The surface covered by this nanobody lay on a purine nucleoside phosphorylase from Euzebya, in a patch built mostly from helices and adjoining loops. It mixed hydrophobic and charged side chains with exposed backbone groups.

Target sequence: MRYGFSTRAHGTTSDTVGQGDPVAARRALVAEIGHPDVPVALMRQVHGRTVATVGEDAGAGSAPDRRPEADGLVTTSPATALGVFVADCVPVLLSAGDAIGAVHAGRGGVALDVVGEAIEVLLADGHASADQVAAVIGPAIGPCCYEVPADMAADVVEATGLPNARARTSWGTPSLDLPGAVGDQLLARGVTRINRAGGCTRCEADTWFSHRATTMDATTFPAGRQIGVIVREDA

Starting nanobody sequence: EVQLVESGGGQVETGGSLRLSCQASGSSKIIQVMAWFRQRPGKEREFVATIISLKDITTYGSSVKGRFTISRDNAKSTVYLQMNSLKPEDTAVYYCYAKERGRNSWGQGTQVTVSS

In silico complex, binder last:
């Protein structure tokens, strides 16, 4: 598989968050990963668990008002790349045999196991097995910075059965380890080939867009989103 | 810190059954995901089954679904793999796996041999 994540240096890749030219930013990233002519299929992310399977034309028709309502995309087509927008939520890029996926896992998506749903959809045709999946967990807010109310953290633990999702910030307050929980959800589906790309978006808010950083200081950390992109390698 | 000890492996005829056990020790916290993997001769290690400890949520590899059952006894910190309707292609070294505090722990493996 070929993949990449944009940074603040590309500018915002979101049509609705931040100032700039998001089409140019997305195009620049796709060119950097070696596929400048492949269109990117996008989704209207709602922090749910819906995973959509898309066909070869999905990238060409990915204007904002035509995007499927989903927090995961899967395709077997080499004609389209898949994109996922984040600014603190956990982006996950997946490949297995001829299939690729892109997943948006925020706190809600983790509680609903959107990553587990994405693995089910990715493997649905039986052409690959869980041990053949390669996963990349991209830049996201880490437990060092993702302060949440203690009862919210408890609710996520109850929903997932993953007590290690409970964490504490660097300043000692309740937190959630969403990237760690995503890794555990991948393992619970038999996925062991898991790589991390990038770090905490809040700690490295000079490099990554972070919603938390923007909320604290929009002048220093202007709003925007990076995109994670995955494209199928030709056979 | 977490130590995993498998037992229950051995030799069995086609169609037979075996029950593997994996006892975890050396942890002060609940081990939230425990799993079985296997390595067949000449092949890479492959996924067999997982269980999310606190919710008894199980997942199986396609080649064993319907024949194998993963279960646990939290009081004994033990995970079981009940293997029924065994086939020669189930011959493998079976490994218990656990993840705690970002650390991956593997057992030593136990040999299962299914004869024709």

All structures and binding outcomes here came from computational prediction, not experiment. Each variant was compared with the template, the best design up to that point. Numbering runs sequentially along each chain rather than following an antibody scheme; residues numbered above 116 belong to the target, and all others named belong to the binder.

## Variant 1: positions 55 and 97

Replacing lysine 55 with arginine and tyrosine 97 with lysine gave a variant predicted to bind far more weakly. In the template, Lys55 in CDR2 hydrogen-bonded to the Glu158 backbone and lay against Gly161, while Tyr97 in CDR3 rested on Leu187. No reliable complex emerged. A charge suits a leucine neighbour poorly, but either replacement could have been responsible.

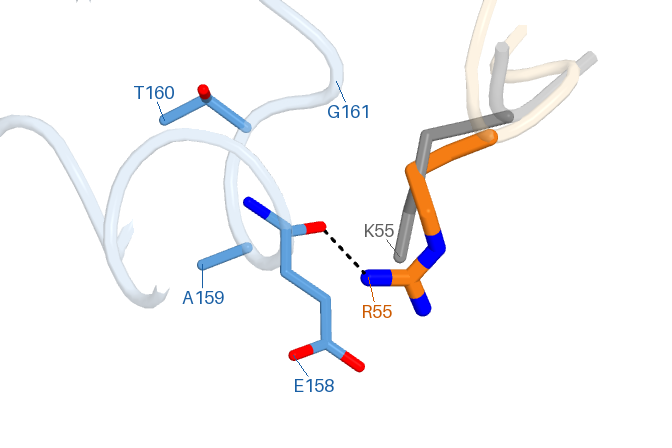
Lysine 55 to arginine near Glu158 and Gly161, with the old side chain gray, the new one orange and target residues blue. Each close-up shows one of several predicted models, with close polar atoms joined by dashes; the description keeps to bonds found in a majority of the models.

## Variant 2: positions 52 and 97

With isoleucine 52 changed to glycine and tyrosine 97 to alanine, the modelled interaction became much weaker. Ile52 in CDR2 had covered Gly161 and Ala188. Both replacements stripped away hydrophobic surface, which may explain why the binder could not be placed with confidence.

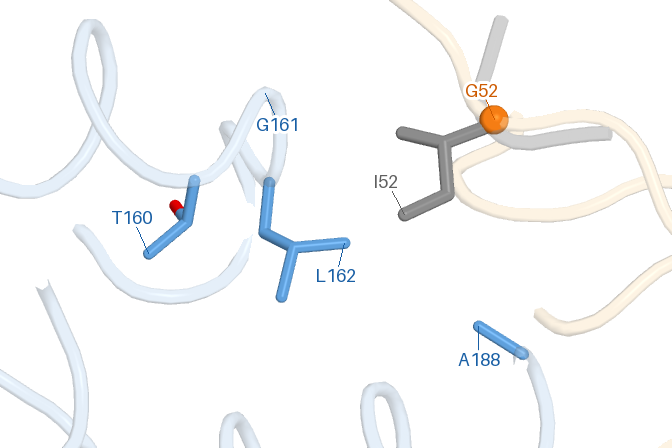
Isoleucine 52 to glycine, overlaid on the template's pose near Gly161 and Ala188.

## Variant 3: position 50

Threonine 50 to aspartate greatly weakened predicted binding. Thr50 in CDR2 had both touched Ala188 and hydrogen-bonded to its backbone. Aspartate normally cannot donate a hydrogen bond and is costly to bury, so it was probably a poor match. The variant's orientation was uncertain.

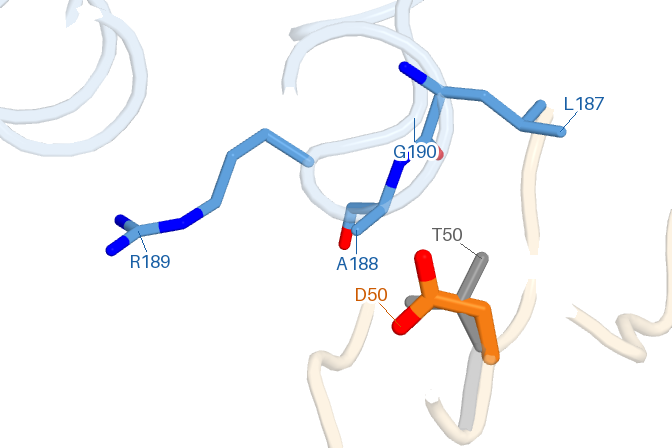
Threonine 50 to aspartate, overlaid on the template's pose near Ala188.

## Variant 4: positions 50, 59 and 101

Threonine 50 to valine, threonine 59 to phenylalanine and arginine 101 to methionine together made the modelled interaction far weaker. Thr59 in CDR2 had also bonded to the Ala188 backbone and leaned on Arg189, whereas Arg101 in CDR3 only grazed Asn164. Losing both threonine hydroxyls was a plausible cause, though there was no dependable structure to inspect.

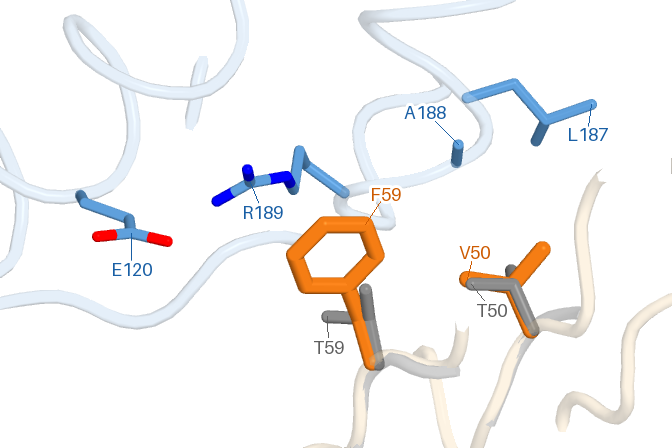
Threonine 59 to phenylalanine and threonine 50 to valine, overlaid on the template's pose near Ala188 and Arg189.

## Variant 5: positions 32, 33 and 59

A variant combining glutamine 32 to asparagine, valine 33 to glutamate and threonine 59 to lysine was predicted to bind much more weakly. In CDR1, Gln32 had lain along Leu162, Pro163 and Asn164, hydrogen-bonding to Asp184 and the Asn164 backbone, while Val33 met Leu187. No convincing arrangement was found. Shorter reach at 32, an acid beside Leu187 and the missing Thr59 hydroxyl could each have contributed.

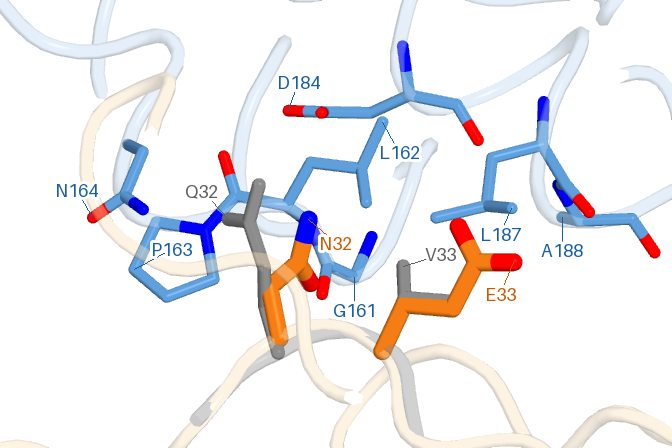
Glutamine 32 to asparagine and valine 33 to glutamate, overlaid on the template's pose near Asn164, Asp184 and Leu187.

## Variant 6: position 97

Changing tyrosine 97 to phenylalanine weakened the modelled interaction. The ring still rested on Leu187, and Ile52 gained contact with Leu162. The tyrosine hydroxyl therefore seemed to matter, although the contacts did not reveal why.

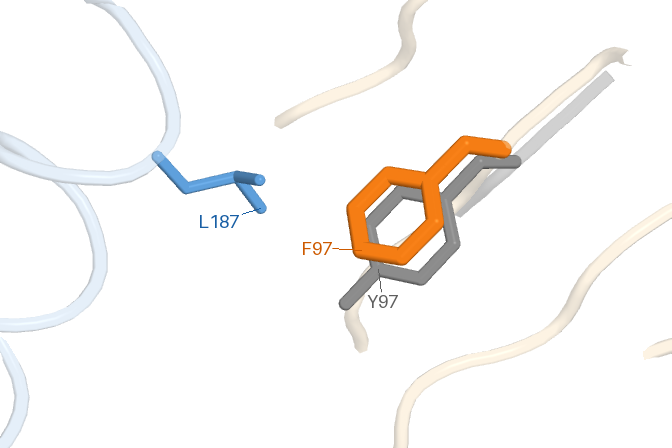
Tyrosine 97 to phenylalanine beside Leu187.

## Variant 7: positions 33, 100 and 104

With valine 33 changed to isoleucine, glutamate 100 to leucine and asparagine 104 to aspartate, the nanobody was predicted to bind more tightly. Ile33 kept the contact with Leu187 and extended to Leu162 and Asp184; Ile52 also reached Leu162. Positions 100 and 104 in CDR3 had no lasting target contact before or after. Better filling by isoleucine was a reasonable explanation, but its effect was not isolated. This variant became the template.

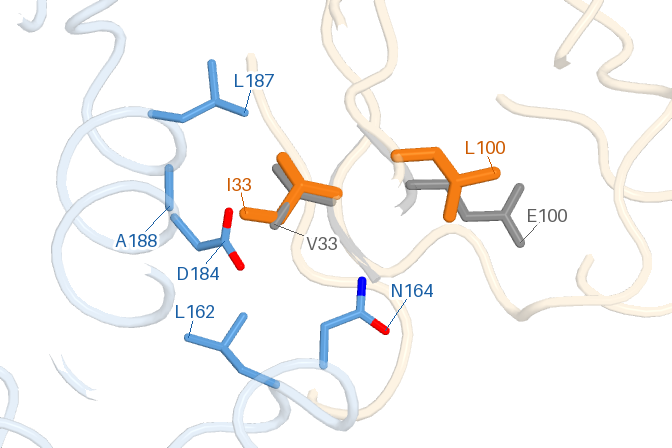
Valine 33 to isoleucine and glutamate 100 to leucine, with Leu162, Asp184 and Leu187.

## Variant 8: position 59

Threonine 59 to leucine made the modelled interaction much weaker. Leucine could not reproduce the side-chain hydrogen bond to the Ala188 backbone, and the binder had no well-defined placement. As the only replacement, it suggested that this site favored a small hydroxyl-bearing residue.

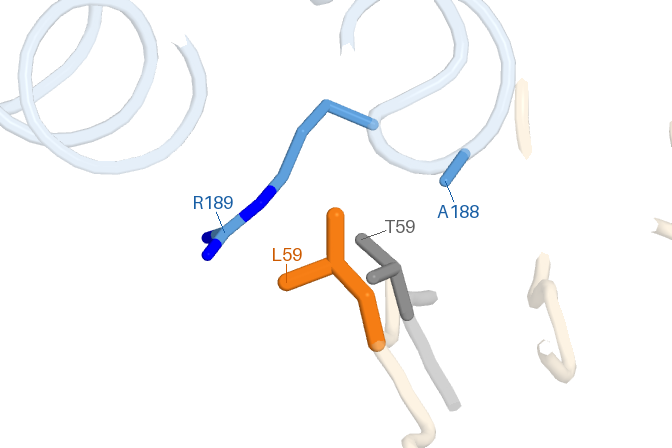
Threonine 59 to leucine near Ala188 and Arg189.

## Variant 9: positions 29 and 103

Replacing lysine 29 with aspartate and arginine 103 with tyrosine strengthened the modelled interaction. Neither position, in CDR1 and CDR3 respectively, consistently touched the target in either form. Elsewhere, Ile30 met Pro163 and Arg101 gained a hydrogen bond to the Asn164 backbone, although Ile52 left Leu162 and Glu46 sat near the like-charged Asp131. The benefit may have come indirectly, through loop positioning. Both replacements were carried forward.

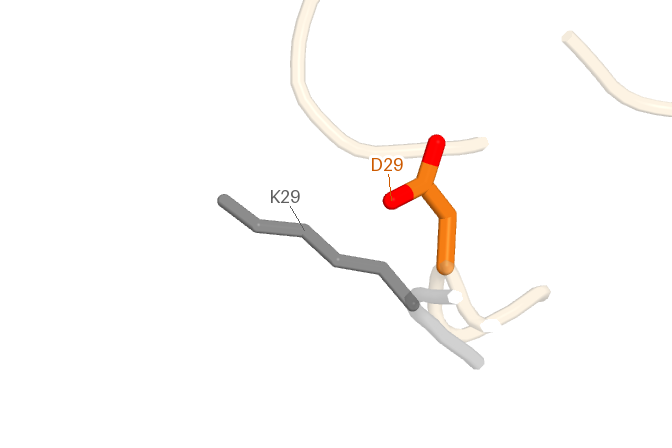
Lysine 29 to aspartate, with no target residue close enough to draw.

## Variant 10: positions 55 and 101

Lysine 55 to aspartate with arginine 101 to lysine was predicted to bind far more weakly. Asp55 bonded to the backbone of Gly161 instead of Glu158. Lys101 still touched Asn164 and bonded to the Arg166 backbone, but lost arginine's bond to the Asn164 backbone. Leu54 gained Gly161, and Ile30 left Pro163. Either lost hydrogen bond might have mattered; arginine's broad guanidinium group can bridge acceptors that lysine cannot.

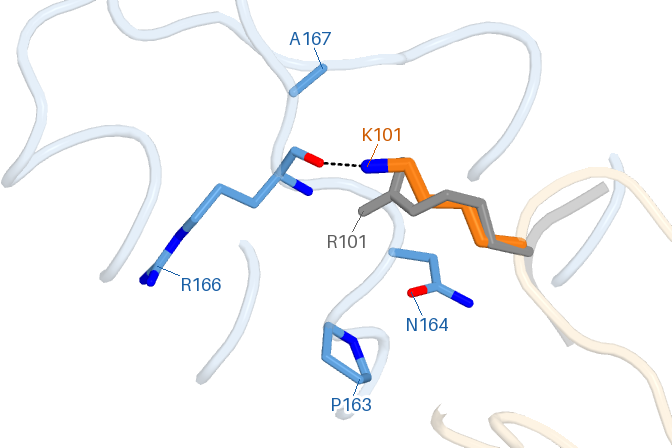
Arginine 101 to lysine near Asn164 and Arg166.

## Variant 11: position 34

Methionine 34 to asparagine left predicted binding essentially unchanged. Neither side chain at this CDR1 position engaged the target steadily, and Ile30 lost contact with Pro163 at no evident cost. The template kept methionine.

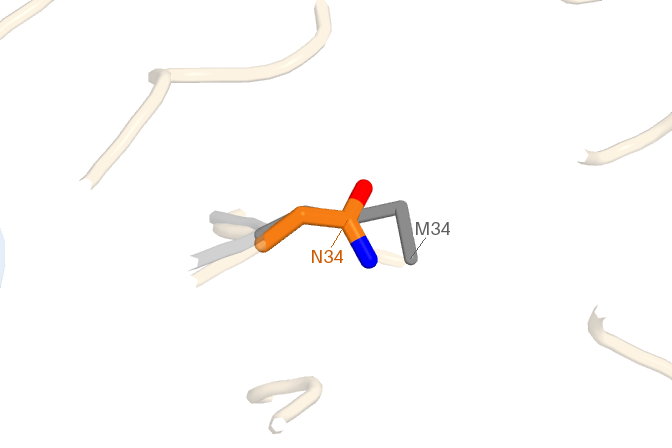
Methionine 34 to asparagine, with no target residue within drawing range.

## Variant 12: position 30

After isoleucine 30 was changed to valine, the modelled interaction stayed about the same. The shorter CDR1 side chain merely brushed Pro163, again suggesting that this contact contributed little. Isoleucine was retained.

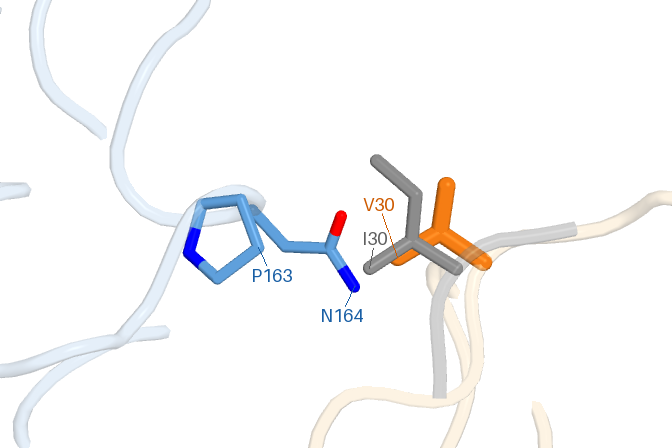
Isoleucine 30 to valine near Pro163 and Asn164.

## Variant 13: positions 54 and 97

Leucine 54 to tryptophan and tyrosine 97 to arginine sharply weakened predicted binding. Trp54 in CDR2 kept leucine's contact with Pro163 and added Gly161. Arg97, however, only skimmed Leu187 and Thr192, and Ile33 lost Leu187 too. Poorer coverage of that leucine was a likely cause, though harm from tryptophan could not be excluded.

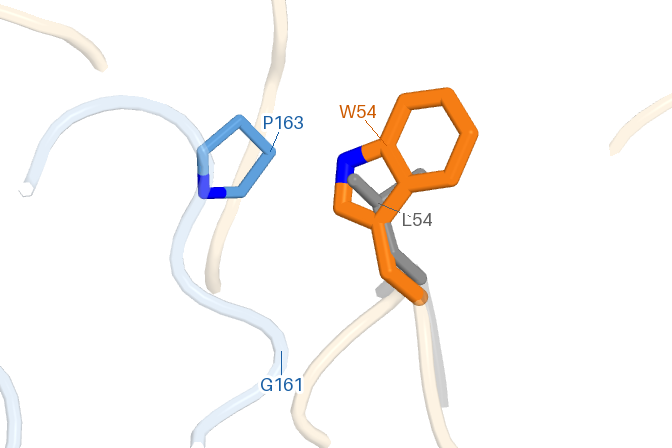
Leucine 54 to tryptophan beside Gly161 and Pro163.

## Variant 14: positions 55 and 99

With lysine 55 changed to leucine and lysine 99 to asparagine, the modelled interaction grew far weaker. Leu55 lay against Thr160 and Gly161 without bonding to Glu158. Lys99 in CDR3 had formed a salt bridge with Asp184 and pressed on Leu187; the short, neutral Asn99 scarcely reached either. Arg101 also lost its hold on Asn164 and Ile30 left Pro163, while Leu54 gained Gly161. The added packing apparently could not offset the lost polar interactions.

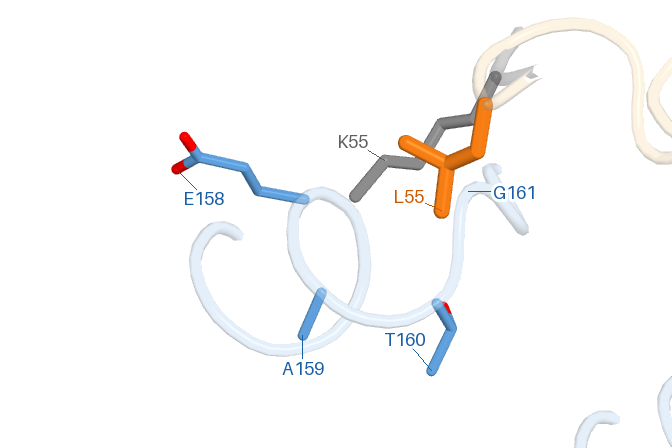
Lysine 55 to leucine near Glu158, Thr160 and Gly161.

## Variant 15: position 53

Serine 53 to valine was predicted to bind more tightly. Neither residue made a persistent target contact, but neighbouring Leu54 settled onto Gly161 while Ile30 left Pro163. Those shifts had also occurred in poorer variants, so they did not explain the gain. The branched valine may have steadied CDR2. It entered the template.

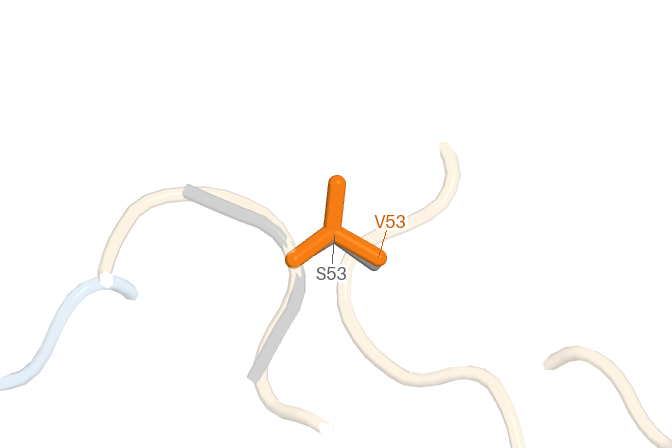
Serine 53 to valine, with no target residue near enough to show.

## Variant 16: positions 55 and 59

Combining lysine 55 to tyrosine with threonine 59 to glutamate made the modelled interaction much weaker. The original side chains had bonded to the backbones of Glu158 and Ala188, and without them the docking was unreliable. The result fitted the sensitivity of Thr59 but did not separate the two effects.

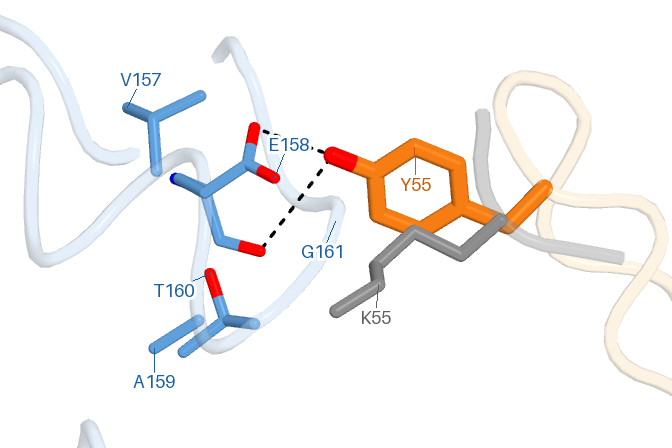
Lysine 55 to tyrosine near Glu158 and Gly161.

## Variant 17: positions 32 and 33

Glutamine 32 to histidine with isoleucine 33 to phenylalanine was predicted to bind far more weakly. His32 bonded to Asn164 but lost glutamine's bonds to that residue's backbone and to Asp184. Neither new side chain reached Leu162. Thr59 lost its Ala188 bond, Lys99 left Leu187, and Arg101 switched its backbone bond from Asn164 to Pro163. The rigid rings may have displaced the surrounding interface.

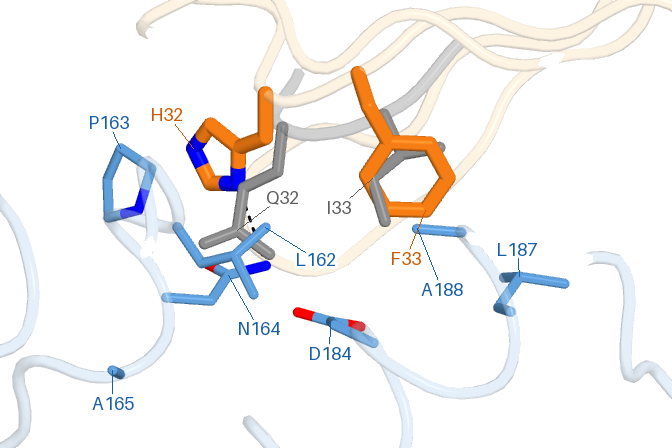
Glutamine 32 to histidine and isoleucine 33 to phenylalanine near Leu162, Asn164, Asp184 and Leu187.

## The final design

Variant 15 was the best overall, with a confidently modelled interface and far tighter predicted binding than the starting nanobody. It carried Asp29, Ile33, Val53, Leu100, Tyr103 and Asp104.

Final sequence: EVQLVESGGGQVETGGSLRLSCQASGSSDIIQIMAWFRQRPGKEREFVATIIVLKDITTYGSSVKGRFTISRDNAKSTVYLQMNSLKPEDTAVYYCYAKLRGYDSWGQGTQVTVSS

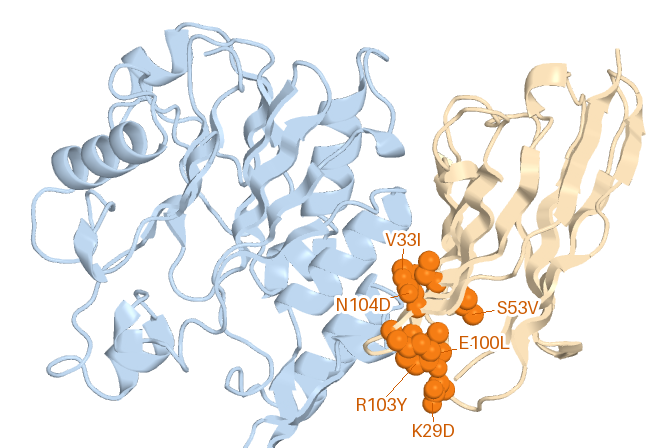
The final complex, with the target pale blue, the binder pale orange and side chains differing from the start as orange spheres.

The predictions favored a hydrophobic core around the target's Leu162, Leu187 and Ala188, supplied by isoleucines at binder positions 33 and 52 and tyrosine at 97. Around it they favored well-matched polar groups: threonines at 50 and 59 for the Ala188 backbone, Gln32 for Asn164 and Asp184, Lys99 for Asp184, Lys55 for the Glu158 backbone, and Arg101 for Asn164 and Arg166. Support was most direct for Thr50, Thr59 and Tyr97, which were each replaced alone. Framework residues Phe37 and Phe47 added untested packing against Thr192, Arg189 and Gly190.

The predictions argued against removing those hydrogen-bond donors, placing charged side chains at 33, 50 or 97, or crowding 32 and 33 with rings. They favored keeping the established contacts while varying nearby loop positions, such as 53, that did not themselves touch the target.